# Designing a minibinder against a DUF6036 protein

Our target is a DUF6036 domain-containing protein from Halobacteroidaceae, and the sequence here may be just one domain of it. The site offers exposed strand edges, hydrophobic loops and a helical face rich in charged side chains.

The target sequence: MFGINDRCAGIIMLHPDYENRLEKINIDYNFKFLNVFVLGDYDLIITKIGRGTPKDFEDITQSGVLNSIDKIKLDKLMQEAISFQVGQERIQGYWQTFKDRYF

Our starting minibinder, 74 residues long: QPYKVDIDIFKSGDDRVIFADINIRRRRKYSPLTLVLEPTGPPTPDSLRLVLSAIRIISDPIVYQLLLEELRNQ

Folding the sequences together gives this model.
């Protein structure tokens, strides 16, 4: 089953150093004219909190990704990412709500 | 067990990079990945086809699980 959802305004919250945590995709396929990476676990969580929907929270909590990160480091990176955003009070609210429920 | 694959396409403020939020769901298990897709040449209709082809290949449930296992071992 393959579903494509509408893109969310075209703007995604990123930590400014996300490129340093990208992981190379190592599958048996060579993509010409395309570099393919995967976001690291900290940056995956950051992008989902930036959007802050119930589905985004569910993706974080049910994937097990919180087991692969240091929560103190995550909070530091999250605060840094939020500090660059328009609407940072709203996003800080998402992050505080998430921490209250799952930390 | 049947798999469901949901893909959300996002752009950054930098139009050179495309983010594909891929979620493969099996029962109550989520395996989210966000791909960062960077065309190496100028944007063309062929660049878009390459992005869609990469998304389709990686959205194969067997490939996706192998990718997740490899990433977890890092």
């Amino acid at each position: 089953m393959f579903g494509i959802n509408d893109r969310c305004a075209g703007i995604i919250m990123l930590h400014p150093d996300y490129e340093n945590r990208l992981e190379k995709i190592n599958i048996d396929y060579n993509f010409k004219f395309l570099n393919v990476f995967v976001l690291g676990d900290y940056d995956l969580i950051i992008t989902k909190i930036g959007r802050g929907t119930p589905k985004d929270f569910e993706d974080i909590t049910q994937s097990g990704v919180l087991n692969s990160i240091d929560k103190i480091k995550l909070d530091k990176l999250m605060q840094e990412a939020i500090s660059f955003q328009v609407g940072q009070e709203r996003i800080q609210g998402y992050w505080q709500t998430f921490k209250d429920r799952y930390f | 067990q049947p798999y469901k694959v949901d893909i959300d396409i996002f752009k950054s403020g930098d139009d050179r990079v495309i983010f594909a939020d891929i979620n493969i769901r099996r029962r109550r298990k989520y395996s989210p990945l966000t791909l960062v897709l960077e065309p190496t040449g100028p944007p063309t209709p062929d660049s878009l086809r390459l992005v869609l082809s990469a998304i389709r290949i990686i959205s194969d449930p067997i490939v996706y699980q192998l990718l997740l296992e490899e990433l977890r071992n890092q």

Every verdict on binding comes from a prediction, and the structures too are computed rather than measured.

At the start, the binder's first strand pairs with target Gly3 and Asn5, its third strand runs along target Asn35 to Leu39, and its helix lies against target Ile25, Phe31 and Phe33. Each round alters the best design so far, which we call the template.

Round 1. We begin with two substitutions, Asp21Pro/Pro32Tyr, and the predicted outcome for binding is an improvement. Asp21, on the binder's second strand, forms a salt bridge with target Lys48 but also sits near the target's acidic Asp56 and Asp59. Proline gives up both attraction and repulsion. On the third strand, Tyr32 retains the old proline's contacts with target Asp59 and Ser63, loses Leu44, and adds a hydrogen bond to Asp59. Either that bond or the relief of repulsion could explain the gain. Both substitutions go forward.

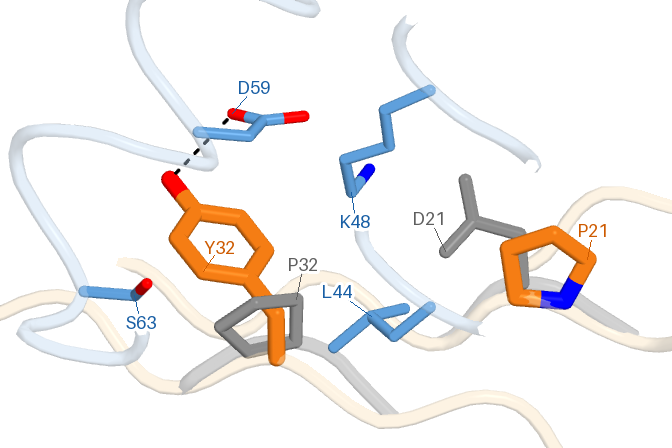
Pro32Tyr and Asp21Pro, with old side chains gray, new ones orange, and target Leu44, Lys48, Asp59 and Ser63 blue. These views use one predicted model apiece and draw its polar contacts as dashes; the discussion ignores those that don't recur across predictions.

Round 2. If Leu33Asp is introduced, the computed verdict is severe impairment. Leu33, on the binder's third strand, rests against target Val38, and with aspartate there the binder cannot be placed reliably. The likely reason is the cost of stripping water from a charge beside a hydrophobic partner. We keep the template.

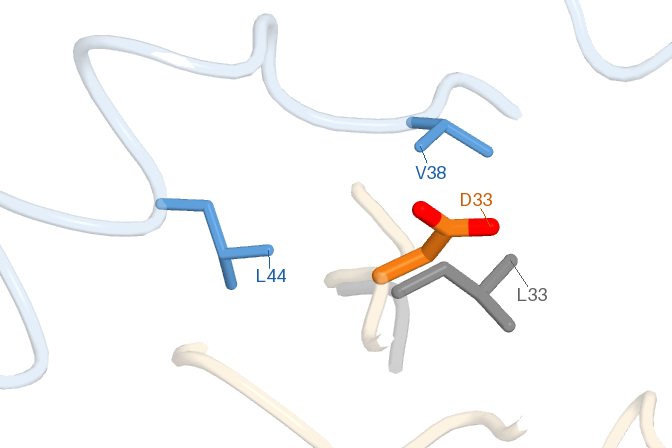
Leu33Asp beside target Val38 and Leu44.

Round 3. If we introduce Asp8Glu/Arg25Ile, what we see is looser predicted binding. Asp8, on the first strand, hydrogen-bonds to target Asn5 and pairs with target Arg7, whereas the longer glutamate reaches target Arg51 instead. On the second strand, Ile25 removes a positive charge near target Lys55 but finds no lasting partner. The lost Asp8 contacts may outweigh that relief, though we cannot separate the substitutions. Neither is kept.

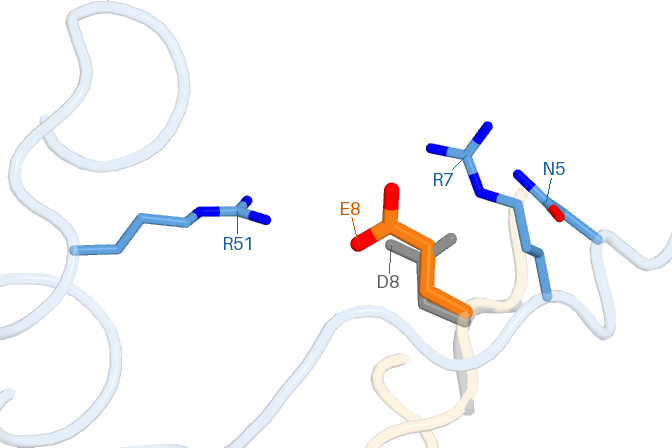
Asp8Glu with target Asn5, Arg7 and Arg51.

Round 4. Computationally, the binder carrying Leu50Val/Ser59Asn binds far less favorably than the template. Both positions lie in the binder's helix, where Leu50 leans on target Phe33 and Ser59 has no regular partner. The variant yields no trustworthy complex to inspect. Valine is shorter and less comfortable in a helix, which makes it a suspect, and we discard the pair.

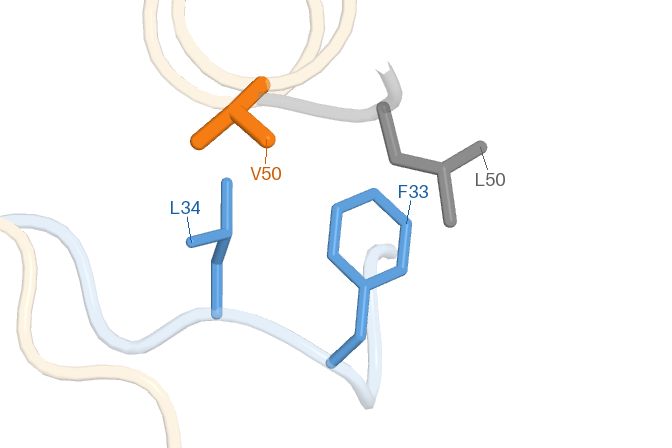
Leu50Val, laid onto the earlier design's pose, with target Phe33 and Leu34.

Round 5. Our note on Tyr3Met/Tyr32Gln reads: probably neutral for predicted binding. Tyr3, in a binder loop, only grazes target Phe2, while Met3 makes a backbone hydrogen bond with target Met1. Gln32 stays against target Asp59 and Ser63 and adds Leu44, trading tyrosine's hydrogen bond for bonds to Ser63 and the Asp59 backbone. Extra hydrogen bonds need not help, perhaps because they replace bonds to water. The template stands.

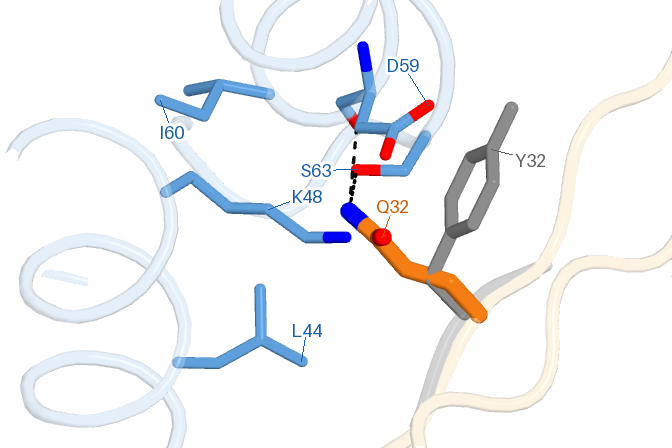
Tyr32Gln among target Leu44, Lys48, Asp59, Ile60 and Ser63.

Round 6. The next change is Glu38Arg/Thr40Arg, and the predicted outcome is a steep decline. Binder Glu38 pairs through its backbone with target Asn35. Thr40, in the loop after the third strand, hydrogen-bonds to the backbone of target Lys32 and Phe33 and nestles against Phe33 and Leu34. With the arginines, no dependable arrangement emerges. A long, charged side chain may be unable to copy threonine's close fit, but either substitution could be responsible. Both are dropped.

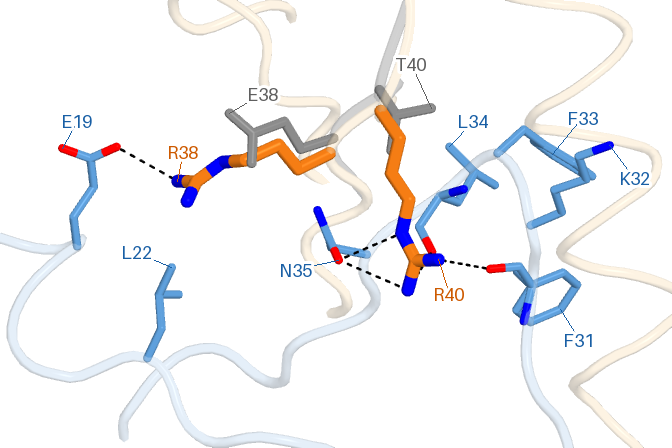
Thr40Arg and Glu38Arg with target Glu19, Leu22 and Phe31 through Asn35.

Round 7. With Phe19Tyr/Leu50Ala introduced, the modelled verdict is heavy impairment. Phe19, on the second strand, sits among target Ile12, Leu14, Tyr18 and Leu39. Tyrosine would bring a hydroxyl into that greasy patch, while alanine would remove most of the side chain that meets target Phe33. The variant's position is too uncertain to check either idea, and we leave it behind. Shortening Leu50 has now accompanied two large losses, though never on its own.

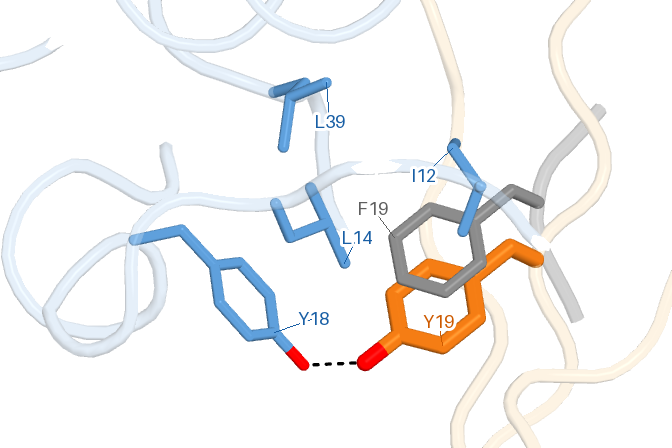
Phe19Tyr with target Ile12, Leu14, Tyr18 and Leu39.

Round 8. If we introduce Arg25Leu/Ala54Val, we see much looser predicted binding. Binder Arg25 lies near target Lys55, and Ala54, in the helix, touches target Phe31. The variant has no credible docking, and one possibility is that branched valine crowds a space suited to alanine. Yet both replacements of Arg25 have come in losing pairs, so it may matter in a way its contacts don't show. The template is unchanged.

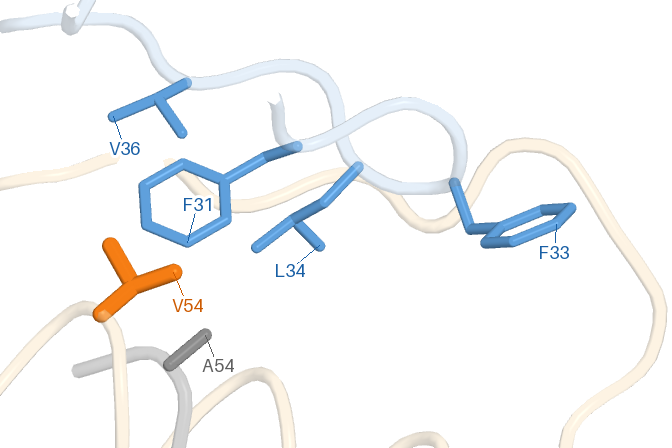
Ala54Val with target Phe31, Phe33, Leu34 and Val36.

Round 9. Computationally, the binder carrying Pro39Gln/Gln65Arg binds more favorably than the template. The local contacts don't explain this: binder position 39 still meets target Leu34, and helix position 65 still only brushes target Asn26. Elsewhere, backbone hydrogen bonds appear from binder Val5 to target Met1 and from binder Lys11 to target Gly10. Perhaps removing proline from the third strand lets the sheet settle. We carry both substitutions forward.

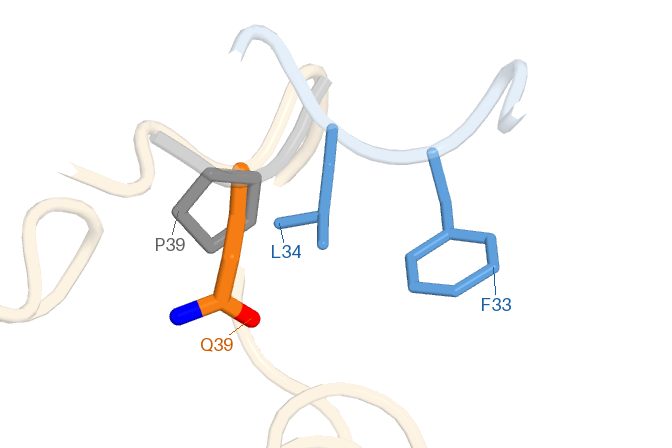
Pro39Gln beside target Phe33 and Leu34.

Round 10. For Tyr30Ile/Leu37His, the prediction reads: probably a much worse binder. Both lie on the third strand, where Tyr30 skims target Glu58 and Asp59, and Leu37 lies against target Leu34 and Val36. The new contacts cannot be read reliably. Polar histidine may suit those hydrophobic neighbors poorly, though its effect isn't isolated. We keep neither.

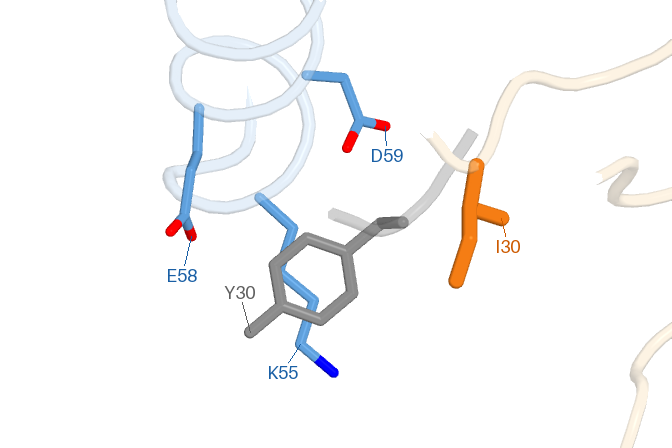
Tyr30Ile, laid onto the earlier design's pose, with target Lys55, Glu58 and Asp59.

Round 11. Now the binder receives Asn23Arg/Tyr32Leu, and the computed outcome is an improvement. On the second strand, Asn23 has no consistent partner, whereas Arg23 forms a salt bridge with target Asp59 and lies along Lys55, despite the positive charges of target Lys48, Arg51 and Lys55. Tyr32 by now makes only glancing contact with target Leu44, while leucine fits against Leu44, Asp59 and Ser63. The salt bridge, the packing or both may be at work. This becomes the template.

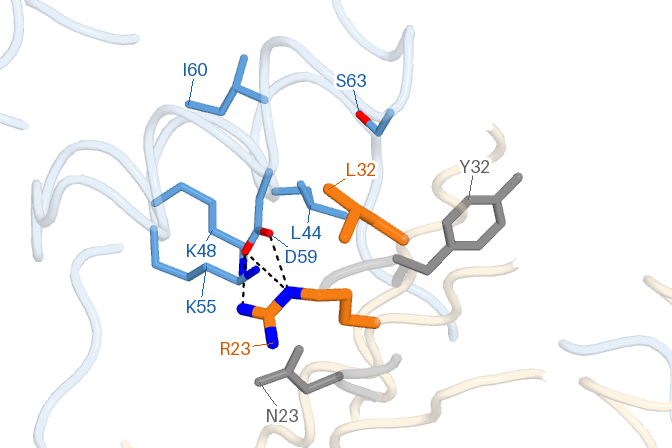
Tyr32Leu and Asn23Arg with target Leu44, Lys48, Lys55, Asp59 and Ser63.

Round 12. If Tyr30Leu/Leu37Lys is introduced, the predicted verdict is severe impairment. Binder Tyr30 now hydrogen-bonds to target Asp59 and contacts Gln62 and Ser63, while binder Leu37 covers target Leu34. Leucine has no hydroxyl for that bond, and lysine would put a charge on a hydrophobic contact. No convincing complex results, and the pair is set aside.

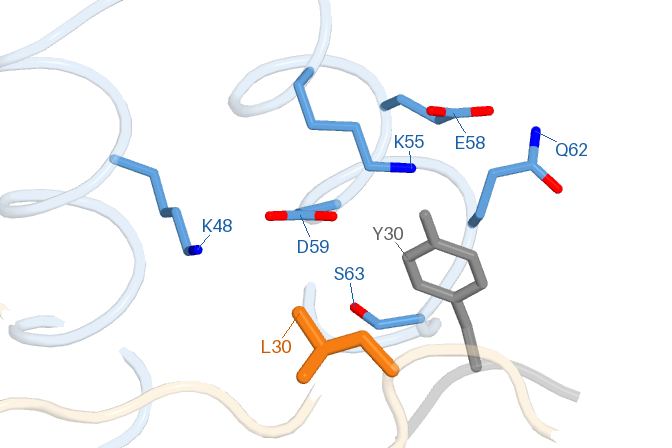
Tyr30Leu, laid onto the earlier design's pose, with target Glu58, Asp59, Gln62 and Ser63.

Round 13. If we introduce Leu37Lys alone, what we see is far looser predicted binding. The binder again finds no reliable placement, plausibly because a charge is unwelcome against target Leu34. This substitution is enough to produce a loss like the previous one, so we cannot judge Tyr30Leu. Leu37 stays.

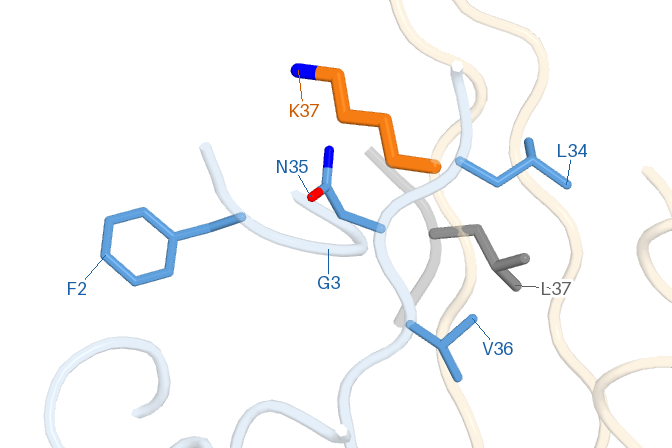
Leu37Lys with target Phe2, Gly3, Leu34, Asn35 and Val36.

Round 14. Computationally, the binder carrying Lys11Pro/Gly41Val binds comparably to the template. Both are loop positions. Lys11 lightly touches target Gly10 and Ile12, and proline rests on target Cys8 instead. Neither glycine nor valine at position 41 holds a contact. Packing gained and lost elsewhere may simply balance, and we stay with the template.

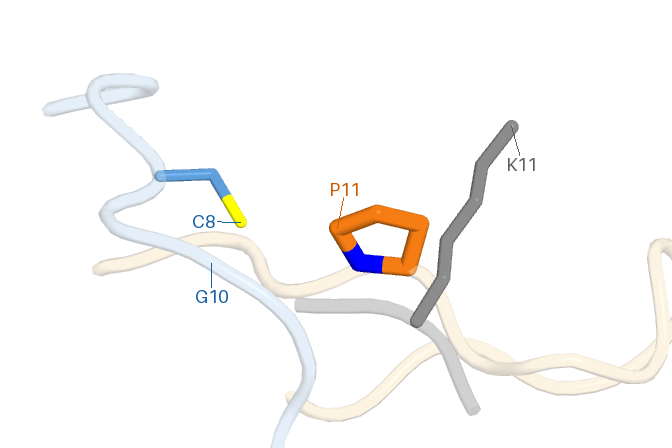
Lys11Pro beside target Cys8 and Gly10.

Round 15. On Leu33Asp/Glu38Leu, the computed assessment is: probably a far worse binder. In the template, Leu33 contacts target Val38, and Glu38 bonds to target Asn35 through both backbone and side chain. The variant's placement is uncertain. Leucine would forfeit the side-chain bond, but Leu33Asp already gave a large loss alone, so we learn little about position 38. Neither goes forward.

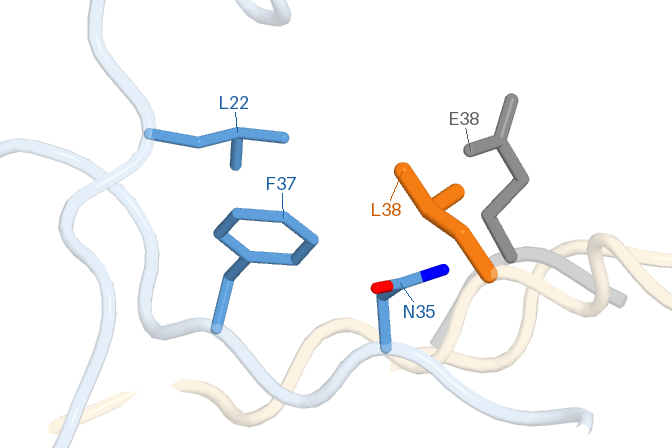
Glu38Leu with target Leu22, Asn35 and Phe37.

Round 16. A single substitution is made, Pro61Ala, and the predicted outcome is an improvement. In the binder's helix, Pro61 rests on target Tyr29, whereas alanine meets target Ile27. Farther away, binder Leu32 gains contact with target Lys48, and binder Arg23 is no longer close to target Arg51. Alanine restores a backbone NH and favors helices, so it may let the helix seat better against this loop. We keep it.

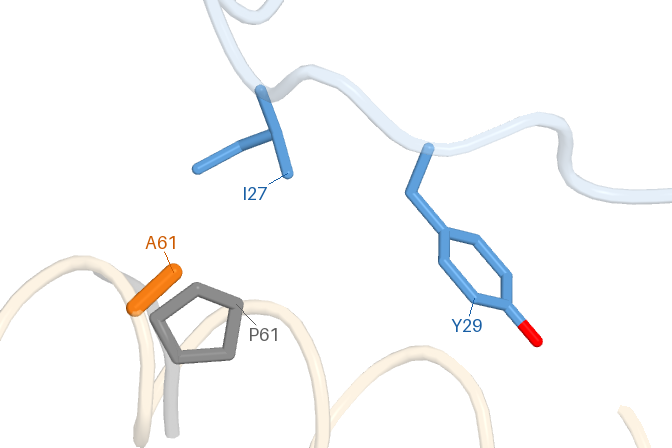
Pro61Ala beside target Ile27 and Tyr29.

That gives us the best design overall, predicted to bind far better than the start. Relative to that start, it carries Asp21Pro/Asn23Arg/Pro32Leu/Pro39Gln/Pro61Ala/Gln65Arg.

The final sequence: QPYKVDIDIFKSGDDRVIFAPIRIRRRRKYSLLTLVLEQTGPPTPDSLRLVLSAIRIISDAIVYRLLLEELRNQ

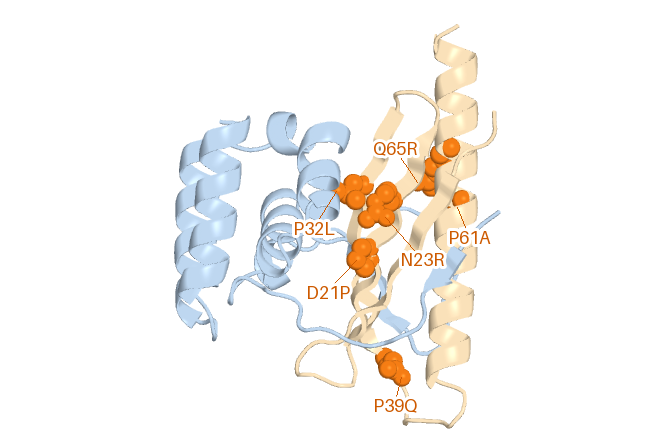
The whole final complex, with the target pale blue, the binder pale orange, and side chains that differ from the start as orange spheres.

So what does this target want? The predictions favor a binder that pairs with both strand edges: binder Val5, Ile7 and Ile9 along target Gly3 to Asn5, and binder Thr34, Val36, Glu38 and Thr40 along target Phe33 to Leu39. The clearest side-chain preferences are hydrophobic leucines at binder positions 33 and 37, facing target Val38 and Leu34, and alanine over proline at 61.

On the charged face, with evidence only from paired substitutions, they favor losing the acid at binder position 21, an arginine at 23 that reaches target Asp59, and a side chain at 32 that packs well, such as leucine. Glutamine at 39 and arginine at 65 likewise share their credit.

Above all, the predictions argue against putting charge at binder positions 33 and 37. More tentatively, they favor keeping Asp8, aromatic Phe19, Arg25, compact Thr40, a full-sized leucine at 50 and a small alanine at 54.